# Shaping a nanobody against a cyclic nucleotide-binding domain

A positively charged arginine projects from a loop of the target, a cyclic nucleotide-binding domain-containing protein from Bacteroidota. Nearby loops, strands and helices complete the site.

Target sequence: METLKQEIKDLSQGNKDQVAEIIHSLKSVRLAKGDFLLKAGQICRQYFFIDSGSIRLYYLKGSNDYTVWIGTAGQIFTDLESYLGQTESRLNFEAIENATVYTISKTNSDKLALKNNAYNTLLRRTVEIAFVNLSRNVISFQSEEASERYKRIEKEKNWIAQYPLKYISSFIGVTQSSLSRLRAKKD

Starting nanobody sequence: QVQLQESGGGLVQPGSSLRLSCAASGFLFEGYAMHWVRQAPGKGPEWVSIIQGLLGITNYATSVKGRFSISRDNPSKTLYLQMNSLRPEDSAVYYCARDSDSDDNSYDHDKKIDYRGQGTQVTVSS

Predicted complex (target, then binder):
Amino acid sequence: METLKQEIKDLSQGNKDQVAEIIHSLKSVRLAKGDFLLKAGQICRQYFFIDSGSIRLYYLKGSNDYTVWIGTAGQIFTDLESYLGQTESRLNFEAIENATVYTISKTNSDKLALKNNAYNTLLRRTVEIAFVNLSRNVISFQSEEASERYKRIEKEKNWIAQYPLKYISSFIGVTQSSLSRLRAKKD
Amino acid sequence: QVQLQESGGGLVQPGSSLRLSCAASGFLFEGYAMHWVRQAPGKGPEWVSIIQGLLGITNYATSVKGRFSISRDNPSKTLYLQMNSLRPEDSAVYYCARDSDSDDNSYDHDKKIDYRGQGTQVTVSS
Repeated sequence: METLKQEIKDLSQGNKDQVAEIIHSLKSVRLAKGDFLLKAGQICRQYFFIDSGSIRLYYLKGSNDYTVWIGTAGQIFTDLESYLGQTESRLNFEAIENATVYTISKTNSDKLALKNNAYNTLLRRTVEIAFVNLSRNVISFQSEEASERYKRIEKEKNWIAQYPLKYISSFIGVTQSSLSRLRAKKD
Repeated sequence: QVQLQESGGGLVQPGSSLRLSCAASGFLFEGYAMHWVRQAPGKGPEWVSIIQGLLGITNYATSVKGRFSISRDNPSKTLYLQMNSLRPEDSAVYYCARDSDSDDNSYDHDKKIDYRGQGTQVTVSS
């Protein structure tokens, strides 16, 4: 929990007591590869805090699989549309390796926000980071080629060494064969 | 003890408006999302609407979207449902309901309700 505890401290800007209260409100969940935190069609009632492992956020349309994100240790996330609106989620959250994730229910999160301002700061900054990432992705798909998205992943993330090509190709919007060609050109 | 008391029901003509109220007590009202649920004779419960405690974000069943408006006043611990353009199929007992403490994801809204009131009857007929 060291990485997650440090991320909570940094994002919340809380004192020791405030950070301890946030951590004490979380429930641990251990996941085997292939286990789900959320299945499409469910109404999401949780925020998720990754302690270890990797969670793939994706949706299906027809026979196609679209990776929206791969979450790693220290990251905090939910399906905000489903969570805030209490609507059916379009997303799956699946462990793609063994993982430990901490959760808080929507009701308990709302109650904590009423008494712990550091928790409010944590959630605000979490959403701000997610929005910046979303904006970058939207601009990239409208204005850049897939090779630029691959270079950015290669430079800023360790995904290429860690995850199957099919998830990376799904994330940058190309076929696996196109991604293999992009990788081969580097030589 | 959690208490929810609905009021404002009645007999009205099609096309009319009605405003339901729900007085809440015995819990931290602003910390809970609140629902309206309705039940017509011979039917199961039908989820109508939800409003969040802190941000006030709302959602509605497709059957009432655009006609009904949920709201809350946290200082007075009161939940409201403004019902416009009422139709005969809106006739039901309307229940104010508190969102559950459960952290399980689910496919149904009504399985996430832990307390509801006694209900108030709304009858829409000519």

Numbering is sequential along each chain, not by an antibody scheme. The arginine, target Arg45, faces the nanobody's CDR3 loop, while CDR1 and CDR2 lie mainly against helices. All structures and binding outcomes here are computed, not measured. Each mutant is made from, and compared with, the best design so far, called the parent.

## 1. Tyrosine 107 to histidine

With this CDR3 mutation, the predicted interface becomes neither stronger nor weaker. Tyrosine rests against target Gly41 and Gln42, whereas histidine touches Ile43 and hydrogen-bonds to Glu88 and the Gly41 backbone. Losses elsewhere, including a salt bridge to target Lys111, may offset the new bonds.

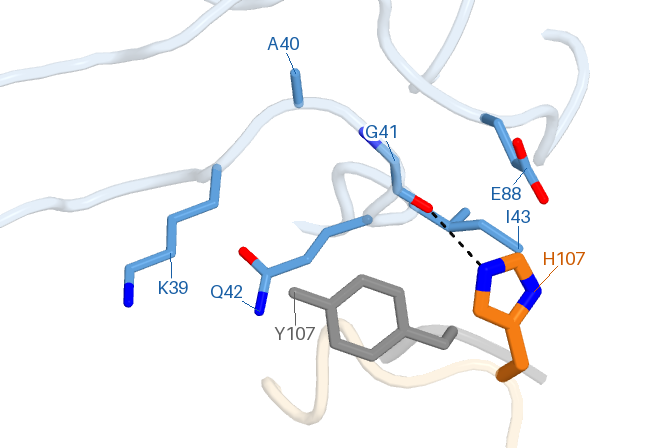
Tyrosine 107 (gray) to histidine (orange), with target Gly41, Gln42, Ile43 and Glu88 in blue. In every panel, a dashed line is a polar contact in that particular model; the description keeps to bonds found in a majority of the models.

## 2. Aspartate 99 to tryptophan

The prediction for this CDR3 mutation is that binding goes down. Aspartate forms a salt bridge with target Arg45, which a bulky, neutral ring cannot replace. The mutant has no reliable pose, so this explanation is an inference.

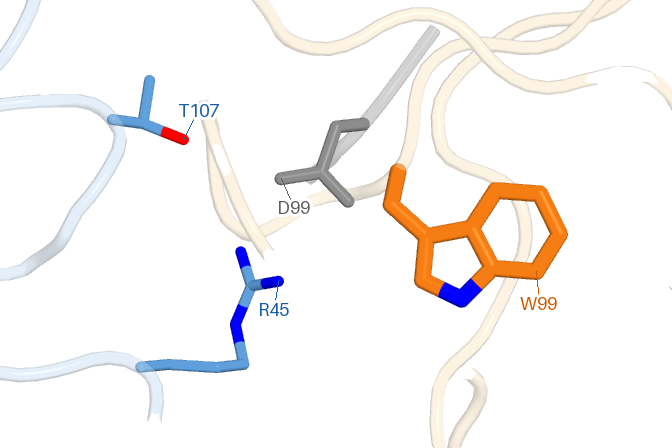
Aspartate 99 to tryptophan, overlaid on the parent's pose, with target Arg45 and Thr107.

## 3. Leucine 54 to lysine

Putting lysine at this CDR2 position is expected to weaken binding. Leucine lies against target Asp110 and Leu114. The mutant cannot be placed with confidence, but the patch seems to value nonpolar contact over a possible charge pair.

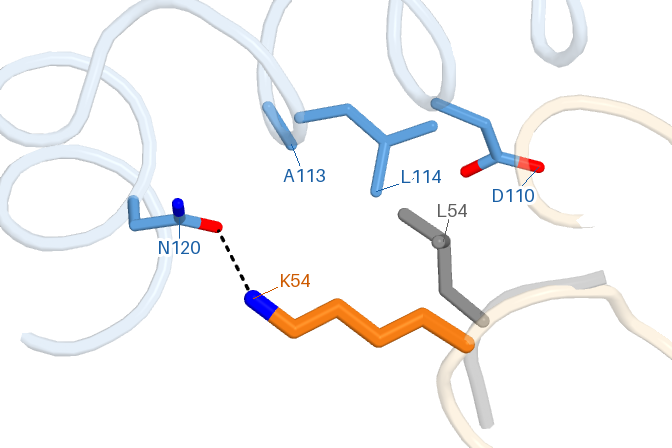
Leucine 54 to lysine, with target Asp110, Ala113 and Leu114.

## 4. Lysine 112 to histidine

This CDR3 mutation reads as a gain for predicted binding. Lysine holds a positive charge beside target Arg45. Histidine, usually neutral, keeps the packing, adds a hydrogen bond to the arginine and probably relieves repulsion. Binder Asp99 also gains a hydrogen bond to target Thr107. This mutant becomes the parent.

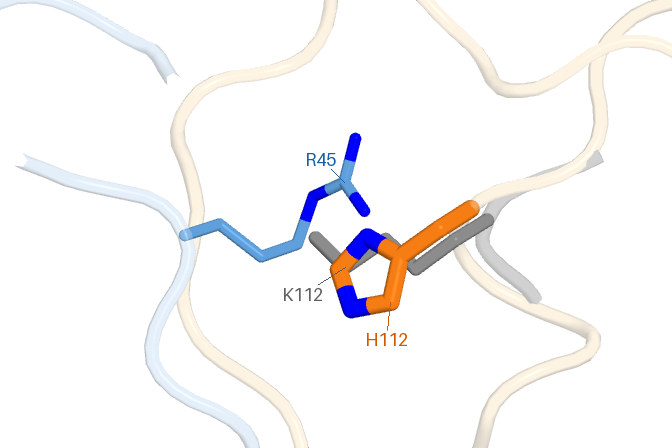
Lysine 112 to histidine, with target Arg45.

## 5. Serine 102 to arginine

Predicted affinity declines steeply from the parent with this CDR3 mutation. Serine only grazes target Arg45 and Ser105. No dependable pose emerges for the mutant; a long, positive side chain may be crowded or repelled here.

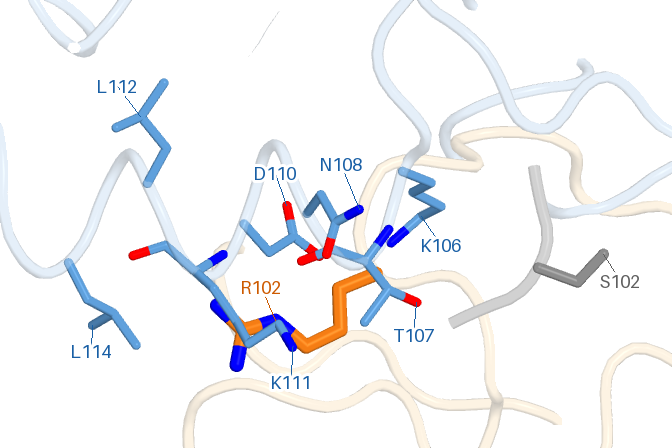
Serine 102 to arginine, overlaid on the parent's pose, with target Lys106, Thr107, Asn108 and Lys111.

## 6. Tyrosine 107 to serine

Under this mutation, the modelled interface becomes much stronger. Serine trades the ring's contacts with target Gly41 and Gln42 for contact with Glu88. Binder Asn105 and His112 now pack against target Ile43, and Asn105 replaces binder Ser106 in backbone pairing with it, although binder His109 loses a hydrogen bond.

Since histidine at 107 makes little difference, a small side chain may be what lets CDR3 settle. Ser107 joins His112 in the parent.

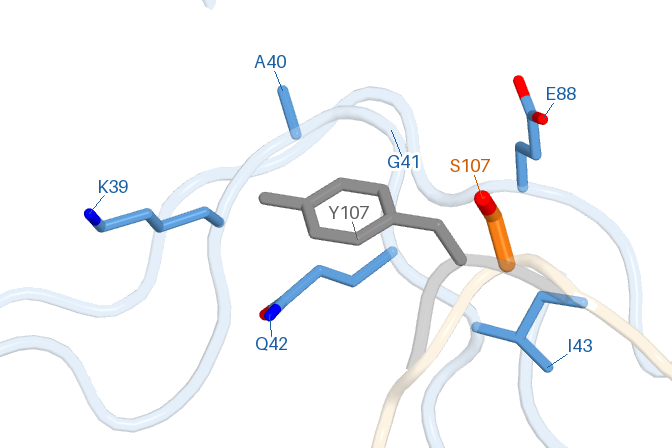
Tyrosine 107 to serine, with target Gly41, Gln42, Ile43 and Glu88.

## 7. Leucine 55 to threonine

The call for this CDR2 mutation is that predicted binding stays flat. Leucine packs against target Leu84, which threonine scarcely reaches, so that contact appears to contribute little. The parent keeps leucine.

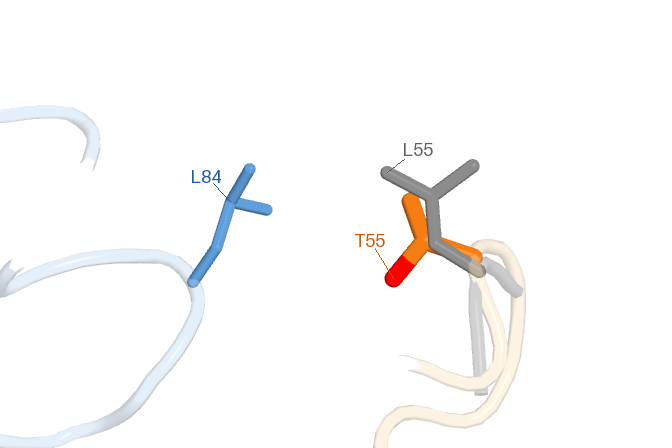
Leucine 55 to threonine, with target Leu84.

## 8. Aspartate 99 to glutamate

Lengthening this acid is expected to loosen binding. The salt bridge to target Arg45 survives, but the arginine's hydrogen bonds shift from the backbone of binder Ser100 and Ser102 to that of Asp104 and Ser106. A backbone bond to target Gln46 also disappears. The extra methylene apparently disturbs the surrounding network.

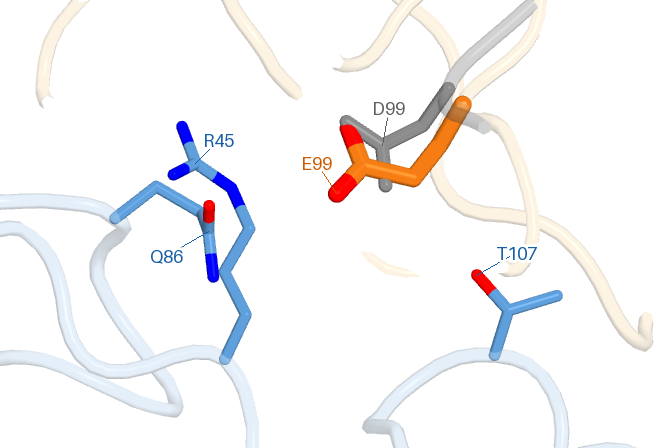
Aspartate 99 to glutamate, with target Arg45, Gln86 and Thr107.

## 9. Histidine 112 to aspartate

This mutation amounts to a heavy loss for predicted binding. Histidine contacts target Ile43 and hydrogen-bonds to Arg45, while the mutant yields no trustworthy pose. An acid looks attractive beside arginine, but it may be too short to replace the ring, and binder Asp99 already supplies a countercharge.

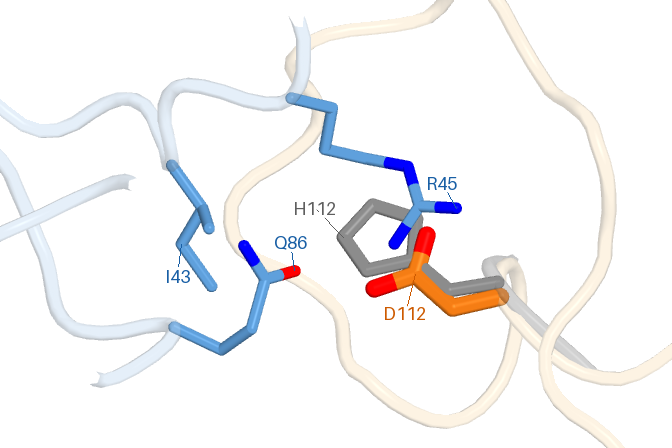
Histidine 112 to aspartate, with target Ile43, Arg45 and Gln86.

## 10. Asparagine 59 to serine

Computed affinity shows no real departure from the parent with this CDR2 mutation. Both side chains hydrogen-bond to the backbone of target Gly85, which probably explains the tie. Asparagine stays.

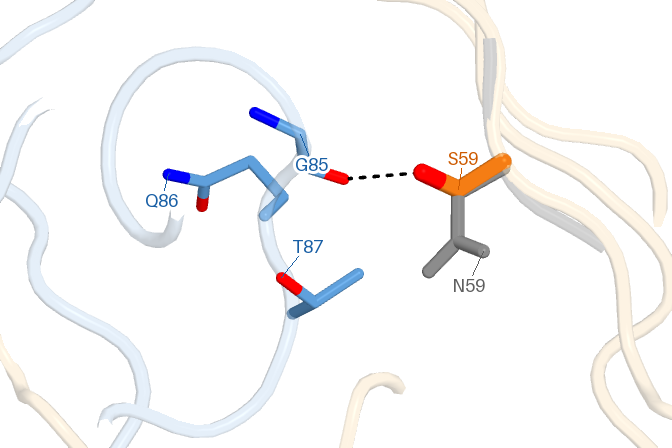
Asparagine 59 to serine, with target Gly85, Gln86 and Thr87.

## 11. Histidine 112 to threonine

With threonine here, the predicted interface becomes much weaker. It still touches and hydrogen-bonds to target Arg45, but no longer reaches Ile43. Binder Ser100 and Ser102 lose their backbone bonds to the arginine, while Asp104 gains one. A hydrogen bond alone seems insufficient without the ring's shape.

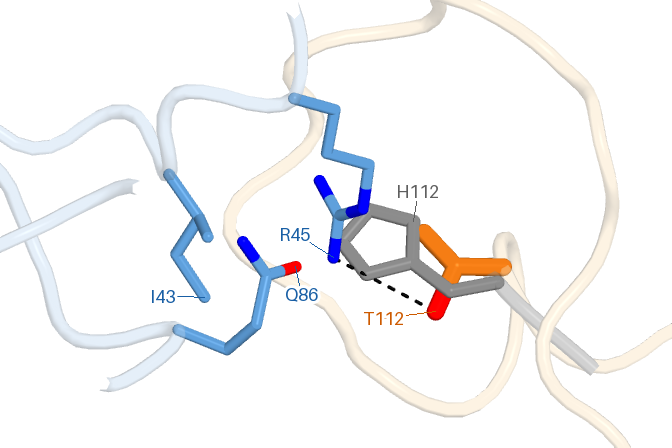
Histidine 112 to threonine, with target Ile43, Arg45 and Gln86.

## 12. Histidine 109 to valine

The forecast for this CDR3 mutation is that binding falls. Histidine lies against target Ile43 and Gln86, but valine makes no lasting contact. Binder His112 also loses touch with Ile43, suggesting that one histidine helps position the other.

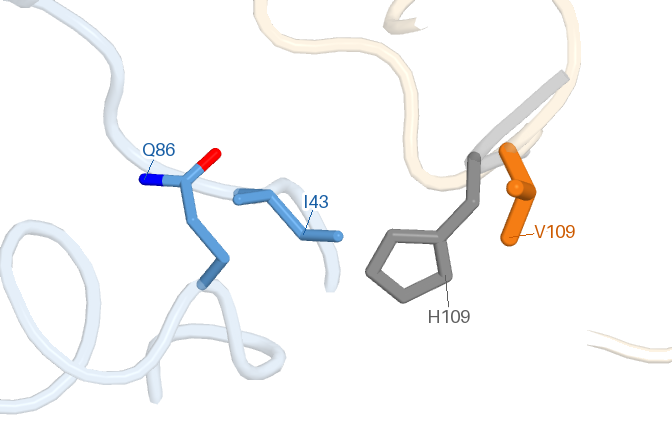
Histidine 109 to valine, with target Ile43 and Gln86.

## 13. Glycine 31 to phenylalanine

Adding this ring to CDR1 is predicted to make binding far weaker. Glycine just brushes the target helix at Thr107, Asp110, Lys111 and Leu114. The mutant's placement is uncertain, but there is probably too little room for phenylalanine.

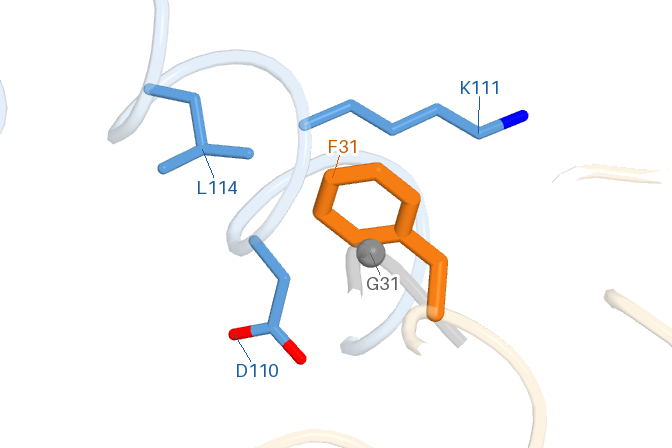
Glycine 31 to phenylalanine, with target Asp110, Lys111 and Leu114.

## 14. Asparagine 105 to glutamate

This CDR3 mutation counts as a large loss for modelled binding. Glutamate preserves packing against target Leu38, Gln42 and Ile43, but loses the hydrogen bonds to the Leu37 and Arg45 backbones. The likely cause is that an amide donates hydrogen bonds and a carboxylate cannot. Binder Asp103 also loses its backbone bond to target Gln46.

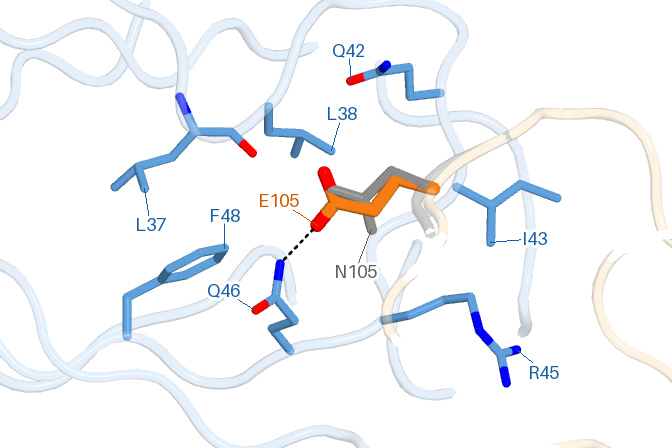
Asparagine 105 to glutamate, with target Leu37, Leu38, Gln42, Ile43, Arg45 and Gln46.

## 15. Aspartate 110 to leucine

Predicted affinity improves over the parent with this CDR3 mutation. Neither side chain touches the target consistently, and although binder Asn59 gains a hydrogen bond to the backbone of target Gln86, the contacts do not clearly explain the result. Leu110 is carried forward.

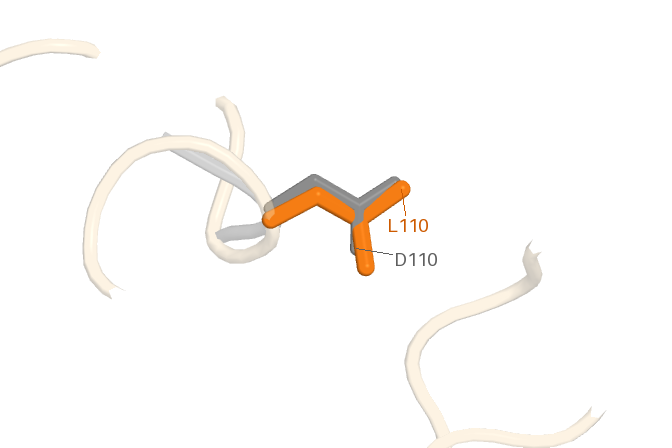
Binder aspartate 110 to leucine, with no target residue close enough to draw.

## 16. Glycine 31 to alanine

Under this mutation, the computed interface is about as strong as before. Where glycine only skims the helix, alanine packs against target Asp110 and Lys111. The space seems to admit a methyl group, though not a ring. The parent keeps glycine.

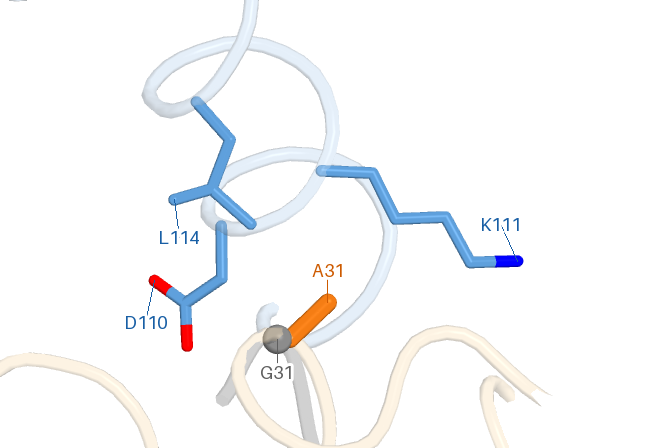
Glycine 31 to alanine, with target Asp110, Lys111 and Leu114.

## What the target asks of a binder

The best design combines lysine 112 to histidine, tyrosine 107 to serine and aspartate 110 to leucine. Its predicted binding is far better than that of the starting design, and its interface is modelled with confidence.

Final sequence: QVQLQESGGGLVQPGSSLRLSCAASGFLFEGYAMHWVRQAPGKGPEWVSIIQGLLGITNYATSVKGRFSISRDNPSKTLYLQMNSLRPEDSAVYYCARDSDSDDNSSDHLKHIDYRGQGTQVTVSS

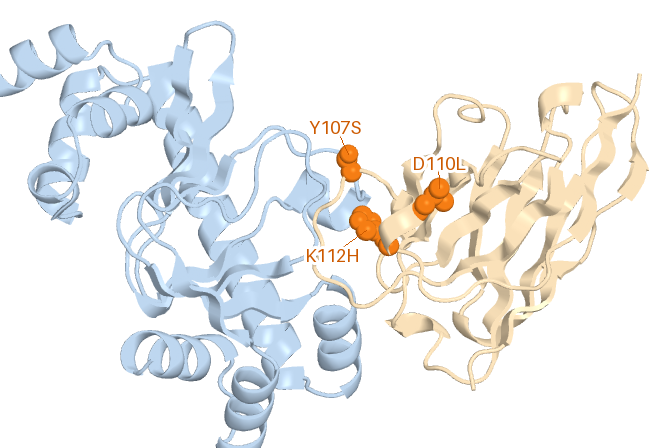
The final complex, with the target pale blue, the binder pale orange and side chains that differ from the start as orange spheres.

The predictions favor a CDR3 fitted closely around target Arg45 and Ile43. In the binder, that means a short acid at 99, a hydrogen-bond-donating amide at 105, histidines at 109 and 112, and a small residue at 107. Leucine is preferred at binder position 54, against the target helix, and for unclear reasons at 110. Binder positions 55 and 59 tolerate threonine and serine, respectively.

The predictions disfavor positive side chains at binder positions 54, 102 and 112, and a bulky ring at 31 or 99. They also warn against matching charge alone: near target Arg45, a longer acid at 99 or a new one at 105 or 112 lowers computed affinity.